Researcher: The target is a DNA-binding transcriptional regulator of the ArsR family, from Pseudomonadota. Its site is mostly helical, a hydrophobic surface with a few acidic residues.

The target sequence is: MLSIEEACQGFAAVGSEPRMGVLLAIVQAGEDGLLFREVGERTGIPASTLSHHLRFLTAARLIVQERRGRETINRPNFEQLEQLSGFILKTCCAAVPGRTGKEKSEAAK

The starting design, a 64-residue minibinder, is: SDDDIEELIEILQGAAFILLLKEIRELRKNKGISKKEKKEIIRRLIEDFEKFKEAIKEAADEDQ

How do they meet?

Modeller: All structures and binding changes here are computed predictions, unconfirmed by measurement. The binder's first helix lays I11, A15, F17, I18, L19 and L21 against the hydrophobic surface, and its second adds I46, F49 and K53. Each mutant is compared with its parent, the best design so far.

Researcher: Good or bad for binding: Q13L with F52W?

Modeller: Neither, by prediction, so the parent stays. Binder position 13, on the first helix, only grazes target G15 and M20 with either side chain. Position 52, on the second, has no lasting contact before or after, which may explain the indifference.

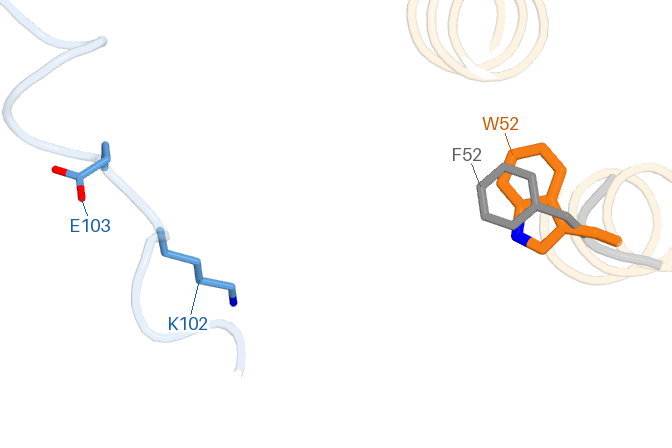
F52W is shown with the old side chain gray, the new one orange, and target K102 and E103 blue. In every panel, a dashed line is a polar contact in that particular model; the text follows the consensus of the predictions, so the two can differ.

Researcher: Does the L12D, G14V and I18F mutant improve binding?

Modeller: No, it is a large predicted regression, with no reliable bound structure. In the parent, L12 has no stable contact, G14 lies close to the target, and I18 nestles among target F11, V14, L84, S85 and I88. Added bulk at 14 or 18 may not fit.

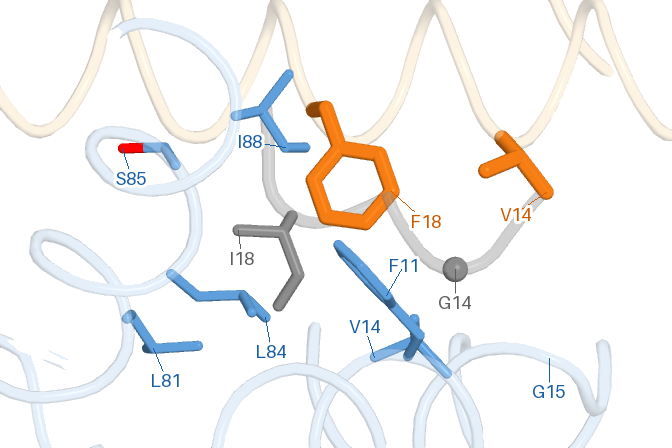
I18F and G14V are shown with target F11, V14, G15, L84 and I88.

Researcher: Do A16K and R25W make this a weaker binder?

Modeller: Yes, it is predicted to be weaker. Binder position 16 stays off the interface. W25 keeps the arginine's contact with target F78 and adds target E31, so the contacts do not explain the loss.

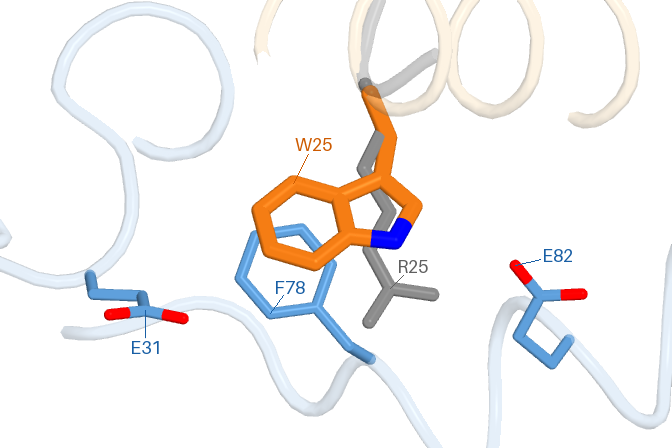
R25W is shown with target E31, F78 and E82.

Researcher: Relative to the parent, is the G14Q and A15Y mutant tighter or looser?

Modeller: Far looser in the prediction, and it cannot be placed with confidence. The parent's A15 sits against target F11 and I88, while its G14 skims target F11, V14 and G15. These small residues probably let the helix approach closely.

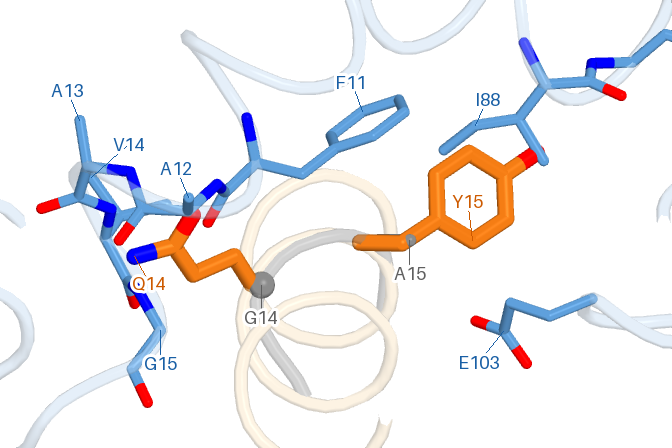
A15Y and G14Q are laid onto the parent's pose, with target F11, V14, G15 and I88.

Researcher: Are R28Q and F52W good or bad for binding?

Modeller: Good, by prediction, and this mutant becomes the parent. Binder R28 hydrogen bonds to the backbone of target Q28, whereas the new glutamine's amide reaches the backbones of both target V27 and Q28. W52 just brushes target K104. The added bond is a plausible cause, though neither substitution appears alone.

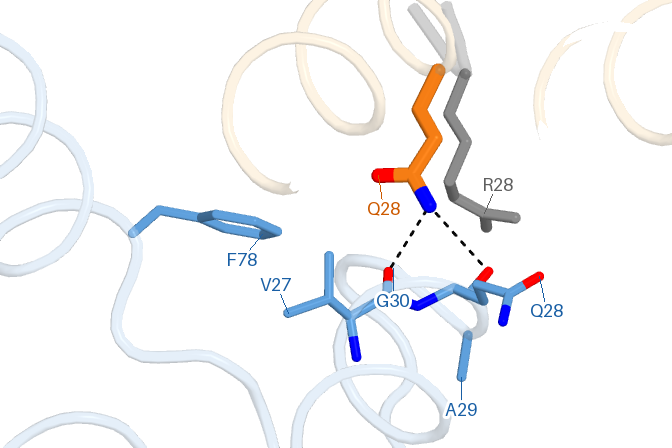
R28Q is shown with target V27, Q28, A29 and G30.

Researcher: Does A15G with L21F represent an improvement?

Modeller: No, computed binding falls sharply, and no dependable pose emerges. Glycine removes the methyl group that meets target F11 and I88. Phenylalanine replaces a leucine fitted among target L23, L24, V27 and L81, where a rigid ring may be awkward. Either could be responsible.

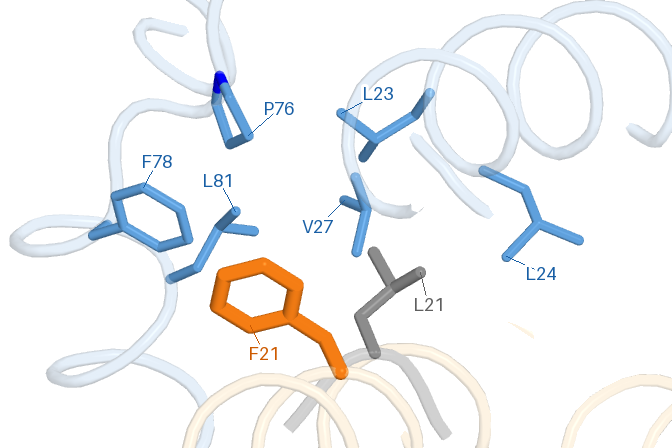
L21F is shown with target L23, L24, V27 and L81.

Researcher: Do L19F and E23K weaken binding?

Modeller: Yes, modelled binding is weaker. Binder F19 meets target S85, I88 and L89 just as the leucine does, and position 23 stays out of contact. The contacts offer no clear reason for the decline.

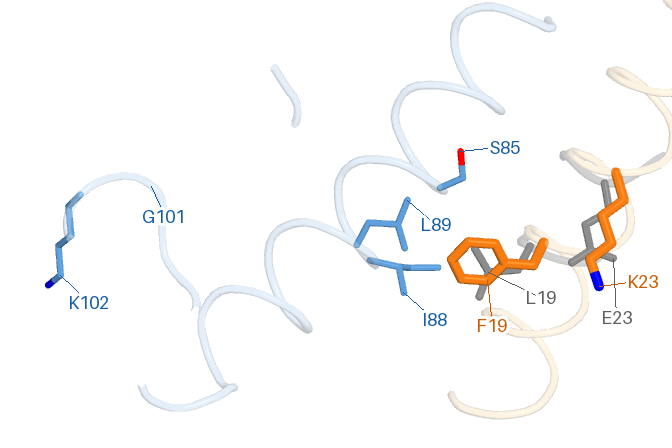
L19F and E23K are shown with target S85, I88 and L89.

Researcher: Is the Q28H and K53Y mutant tighter or looser than the parent?

Modeller: Much looser, as predicted. Binder H28 keeps the backbone bond to target Q28 but loses the one to V27. On the second helix, Y53 rests against target E17 and M20 but lacks the charge for the lysine's salt bridge to E17. Both polar losses may contribute.

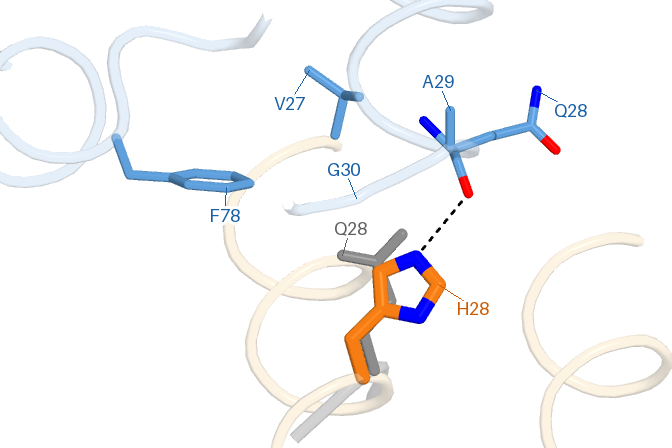
Q28H is shown with target V27, Q28 and G30.

Researcher: Good or bad for binding: I18F with F49I?

Modeller: Very bad in the prediction, leaving the binder's placement uncertain. The parent's I18 fills a hydrophobic pocket including target F11, V14 and L84, and its F49 covers target M20. Both mutants carrying I18F fare poorly, suggesting the pocket resists a ring, though each has other substitutions.

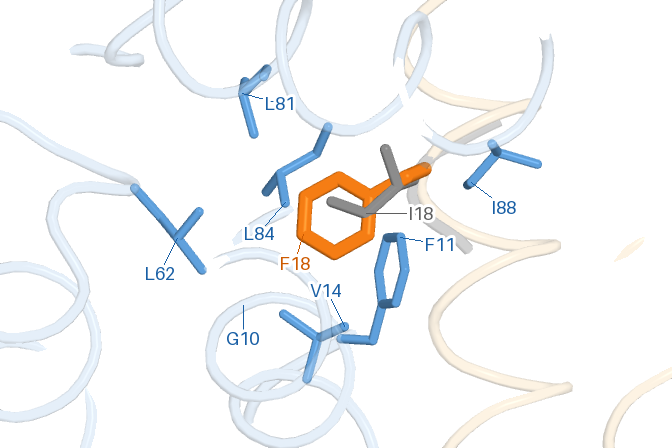
I18F is shown with target F11, V14, L81, L84 and I88.

Researcher: Is K22Q with R25V an improvement?

Modeller: No, predicted binding is neither better nor worse, and the parent stays. Binder Q22 gives up the salt bridge to target E82 but still touches S85, and V25 still meets target F78. Binder E26 no longer sits near the like-charged E82, which may offset the lost bridge.

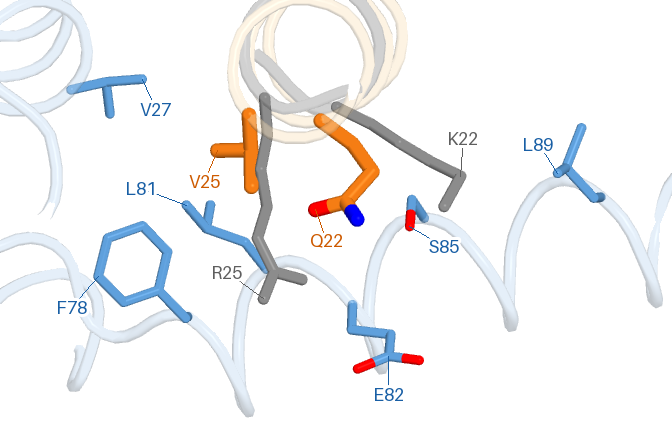
K22Q and R25V are shown with target F78, E82 and S85.

Researcher: Do K22Y and Q28T make the binder weaker?

Modeller: Yes, far weaker by prediction. Binder Y22 keeps target S85 but loses the bridge to E82, and T28 loses the backbone bonds altogether. Since the previous mutant tolerates losing that bridge, threonine's short reach or tyrosine's bulk seems the likelier cause.

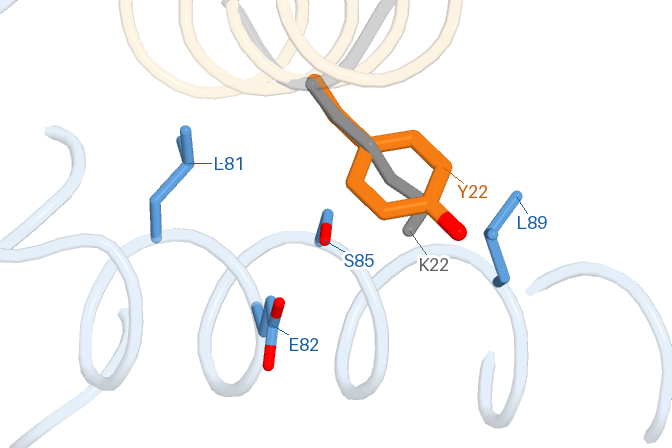
K22Y is shown with target L81, E82 and S85.

Researcher: Tighter or looser with R25K and I46F?

Modeller: Expected binding is much looser. Binder K25 keeps target F78 and gains a salt bridge to E82, while F46 meets target L24 as the isoleucine does. However, binder Q28 loses its bond to target V27. The larger ring might disturb the fit, but the contacts explain little of so large a drop.

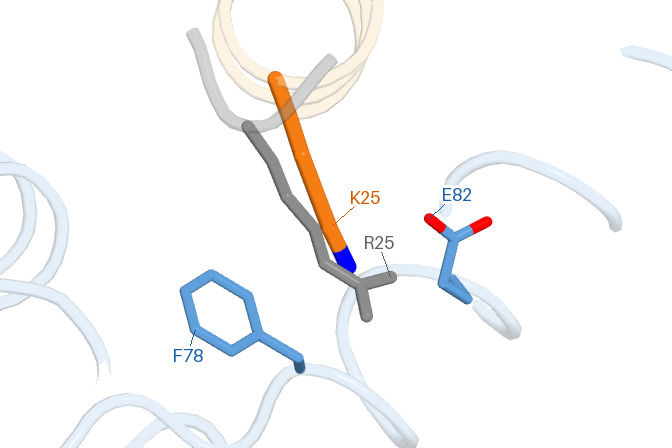
R25K is shown with target F78 and E82.

Researcher: Are Q13L and K22M good or bad for binding?

Modeller: Good, as computed, and both pass into the new parent. Methionine trades the salt bridge for packing along target L81 and E82, keeping S85. Binder L13 still only grazes the target. Elsewhere, binder K57 bridges to target E17 and two like-charge approaches disappear, though binder I18 loses target I88. Q13L also appears in a neutral mutant, which points to the flexible, nonpolar methionine without isolating it.

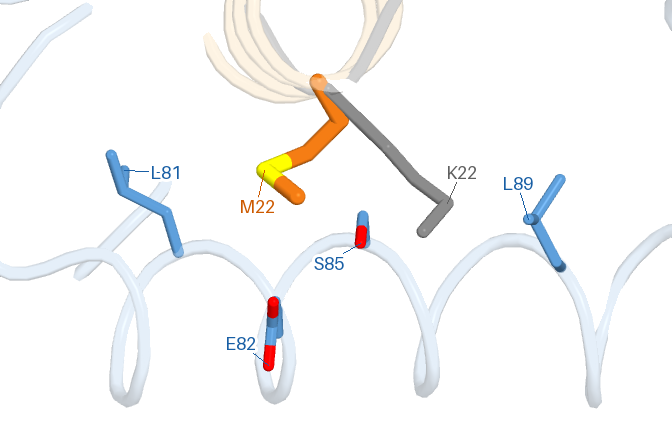
K22M is shown with target L81, E82 and S85.

Researcher: Does the A15L and L21F mutant improve binding?

Modeller: No, it is a large modelled regression, and the binder shifts. Its L15 loses target F11 and hardly reaches I88, while F21 leaves target L23 and L24 for F78, L81 and E82. Binder I11 also comes away from target C8 and F11. The larger side chains seem to unseat the helix.

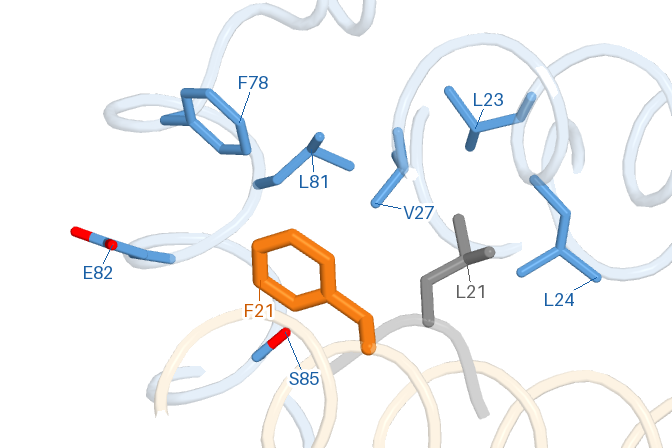
L21F is shown with target L23, L24, V27, F78 and L81.

Researcher: Do M22S and Q28L weaken binding?

Modeller: Yes, it is expected to be weaker. Binder S22 loses target L81 and E82 and scarcely reaches S85. The L28 side chain cannot hydrogen bond and only brushes target V27, Q28 and G30. Either loss could matter.

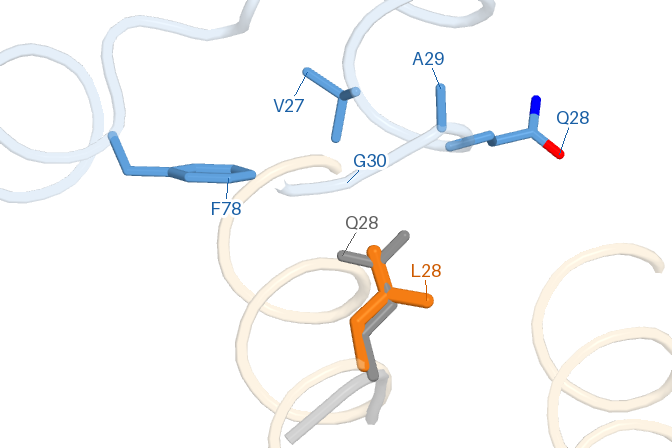
Q28L is shown with target V27, Q28 and G30.

Researcher: Is the L12I, A16G and D63L mutant tighter or looser than the parent?

Modeller: Tighter by prediction, so it becomes the parent. None of these binder positions, 12 and 16 on the first helix or 63 on the second, holds a target contact before or after. The contacts leave this gain unexplained.

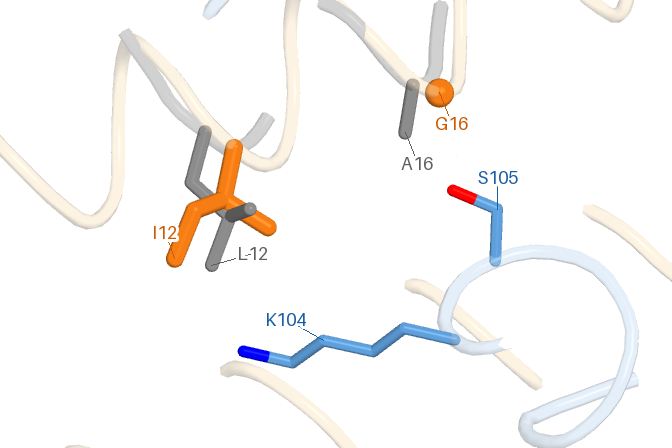
A16G and L12I are shown with target K104 and S105.

Researcher: Good or bad for binding: I12V with E54Y?

Modeller: Neither, in the prediction, so the parent is kept. Binder V12 just grazes target E106. Y54 removes a negative charge near target E17 but makes no lasting contact of its own, and that relief brings the pair no evident gain.

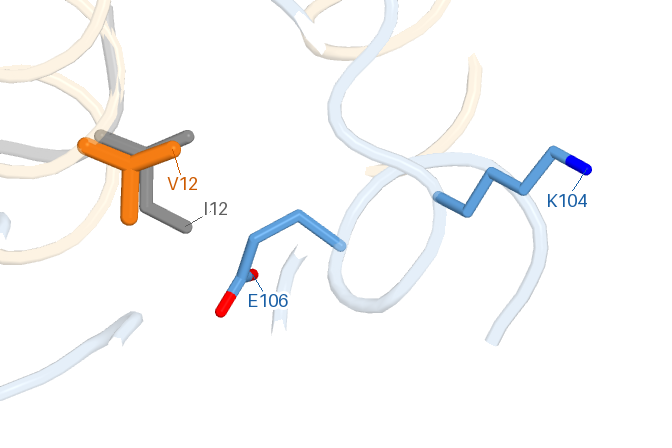
I12V is shown with target K104 and E106.

Researcher: Which design is best overall?

Modeller: The one carrying L12I, Q13L, A16G, K22M, R28Q, F52W and D63L. It is predicted to bind far better than the start, with a confidently modelled interface.

Its sequence is: SDDDIEELIEIILGAGFILLLMEIRELQKNKGISKKEKKEIIRRLIEDFEKWKEAIKEAADELQ

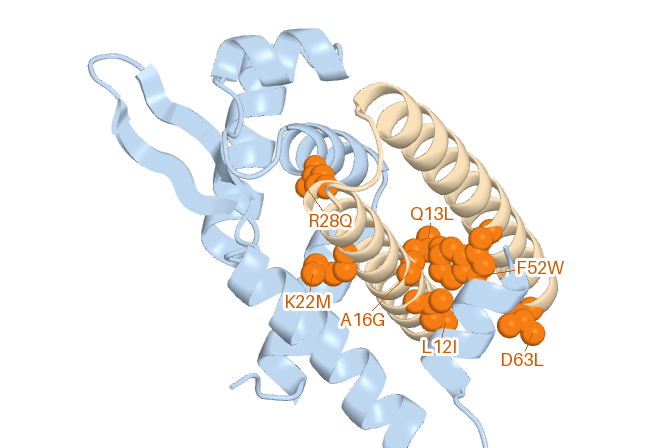
The final complex is shown with the target pale blue, the binder pale orange, and side chains that differ from the start as orange spheres.

Researcher: What does this target want from a binder?

Modeller: The predictions favor a closely fitted hydrophobic face on the first helix. Binder I11 and A15 meet target F11, I18 sits among target F11, V14 and L84, L19 meets target I88, and F17 and L21 cover target L23 and L24. From the second helix, I46 and F49 add target L24 and M20. Small residues seem preferred at binder positions 14 and 15, and aliphatic ones at 18, 19, 21 and 46.

Around that face, they favor methionine at 22 against target L81 and E82, glutamine at 28 to bond with the target backbone, and lysines at 53 and 57 beside target E17. Binder position 25 meets target F78 with every side chain tried.

What to avoid is inferred from combined substitutions: bulk at binder positions 14 and 15, aromatic rings in place of those aliphatic residues, and changes that give up the backbone hydrogen bonds at 28.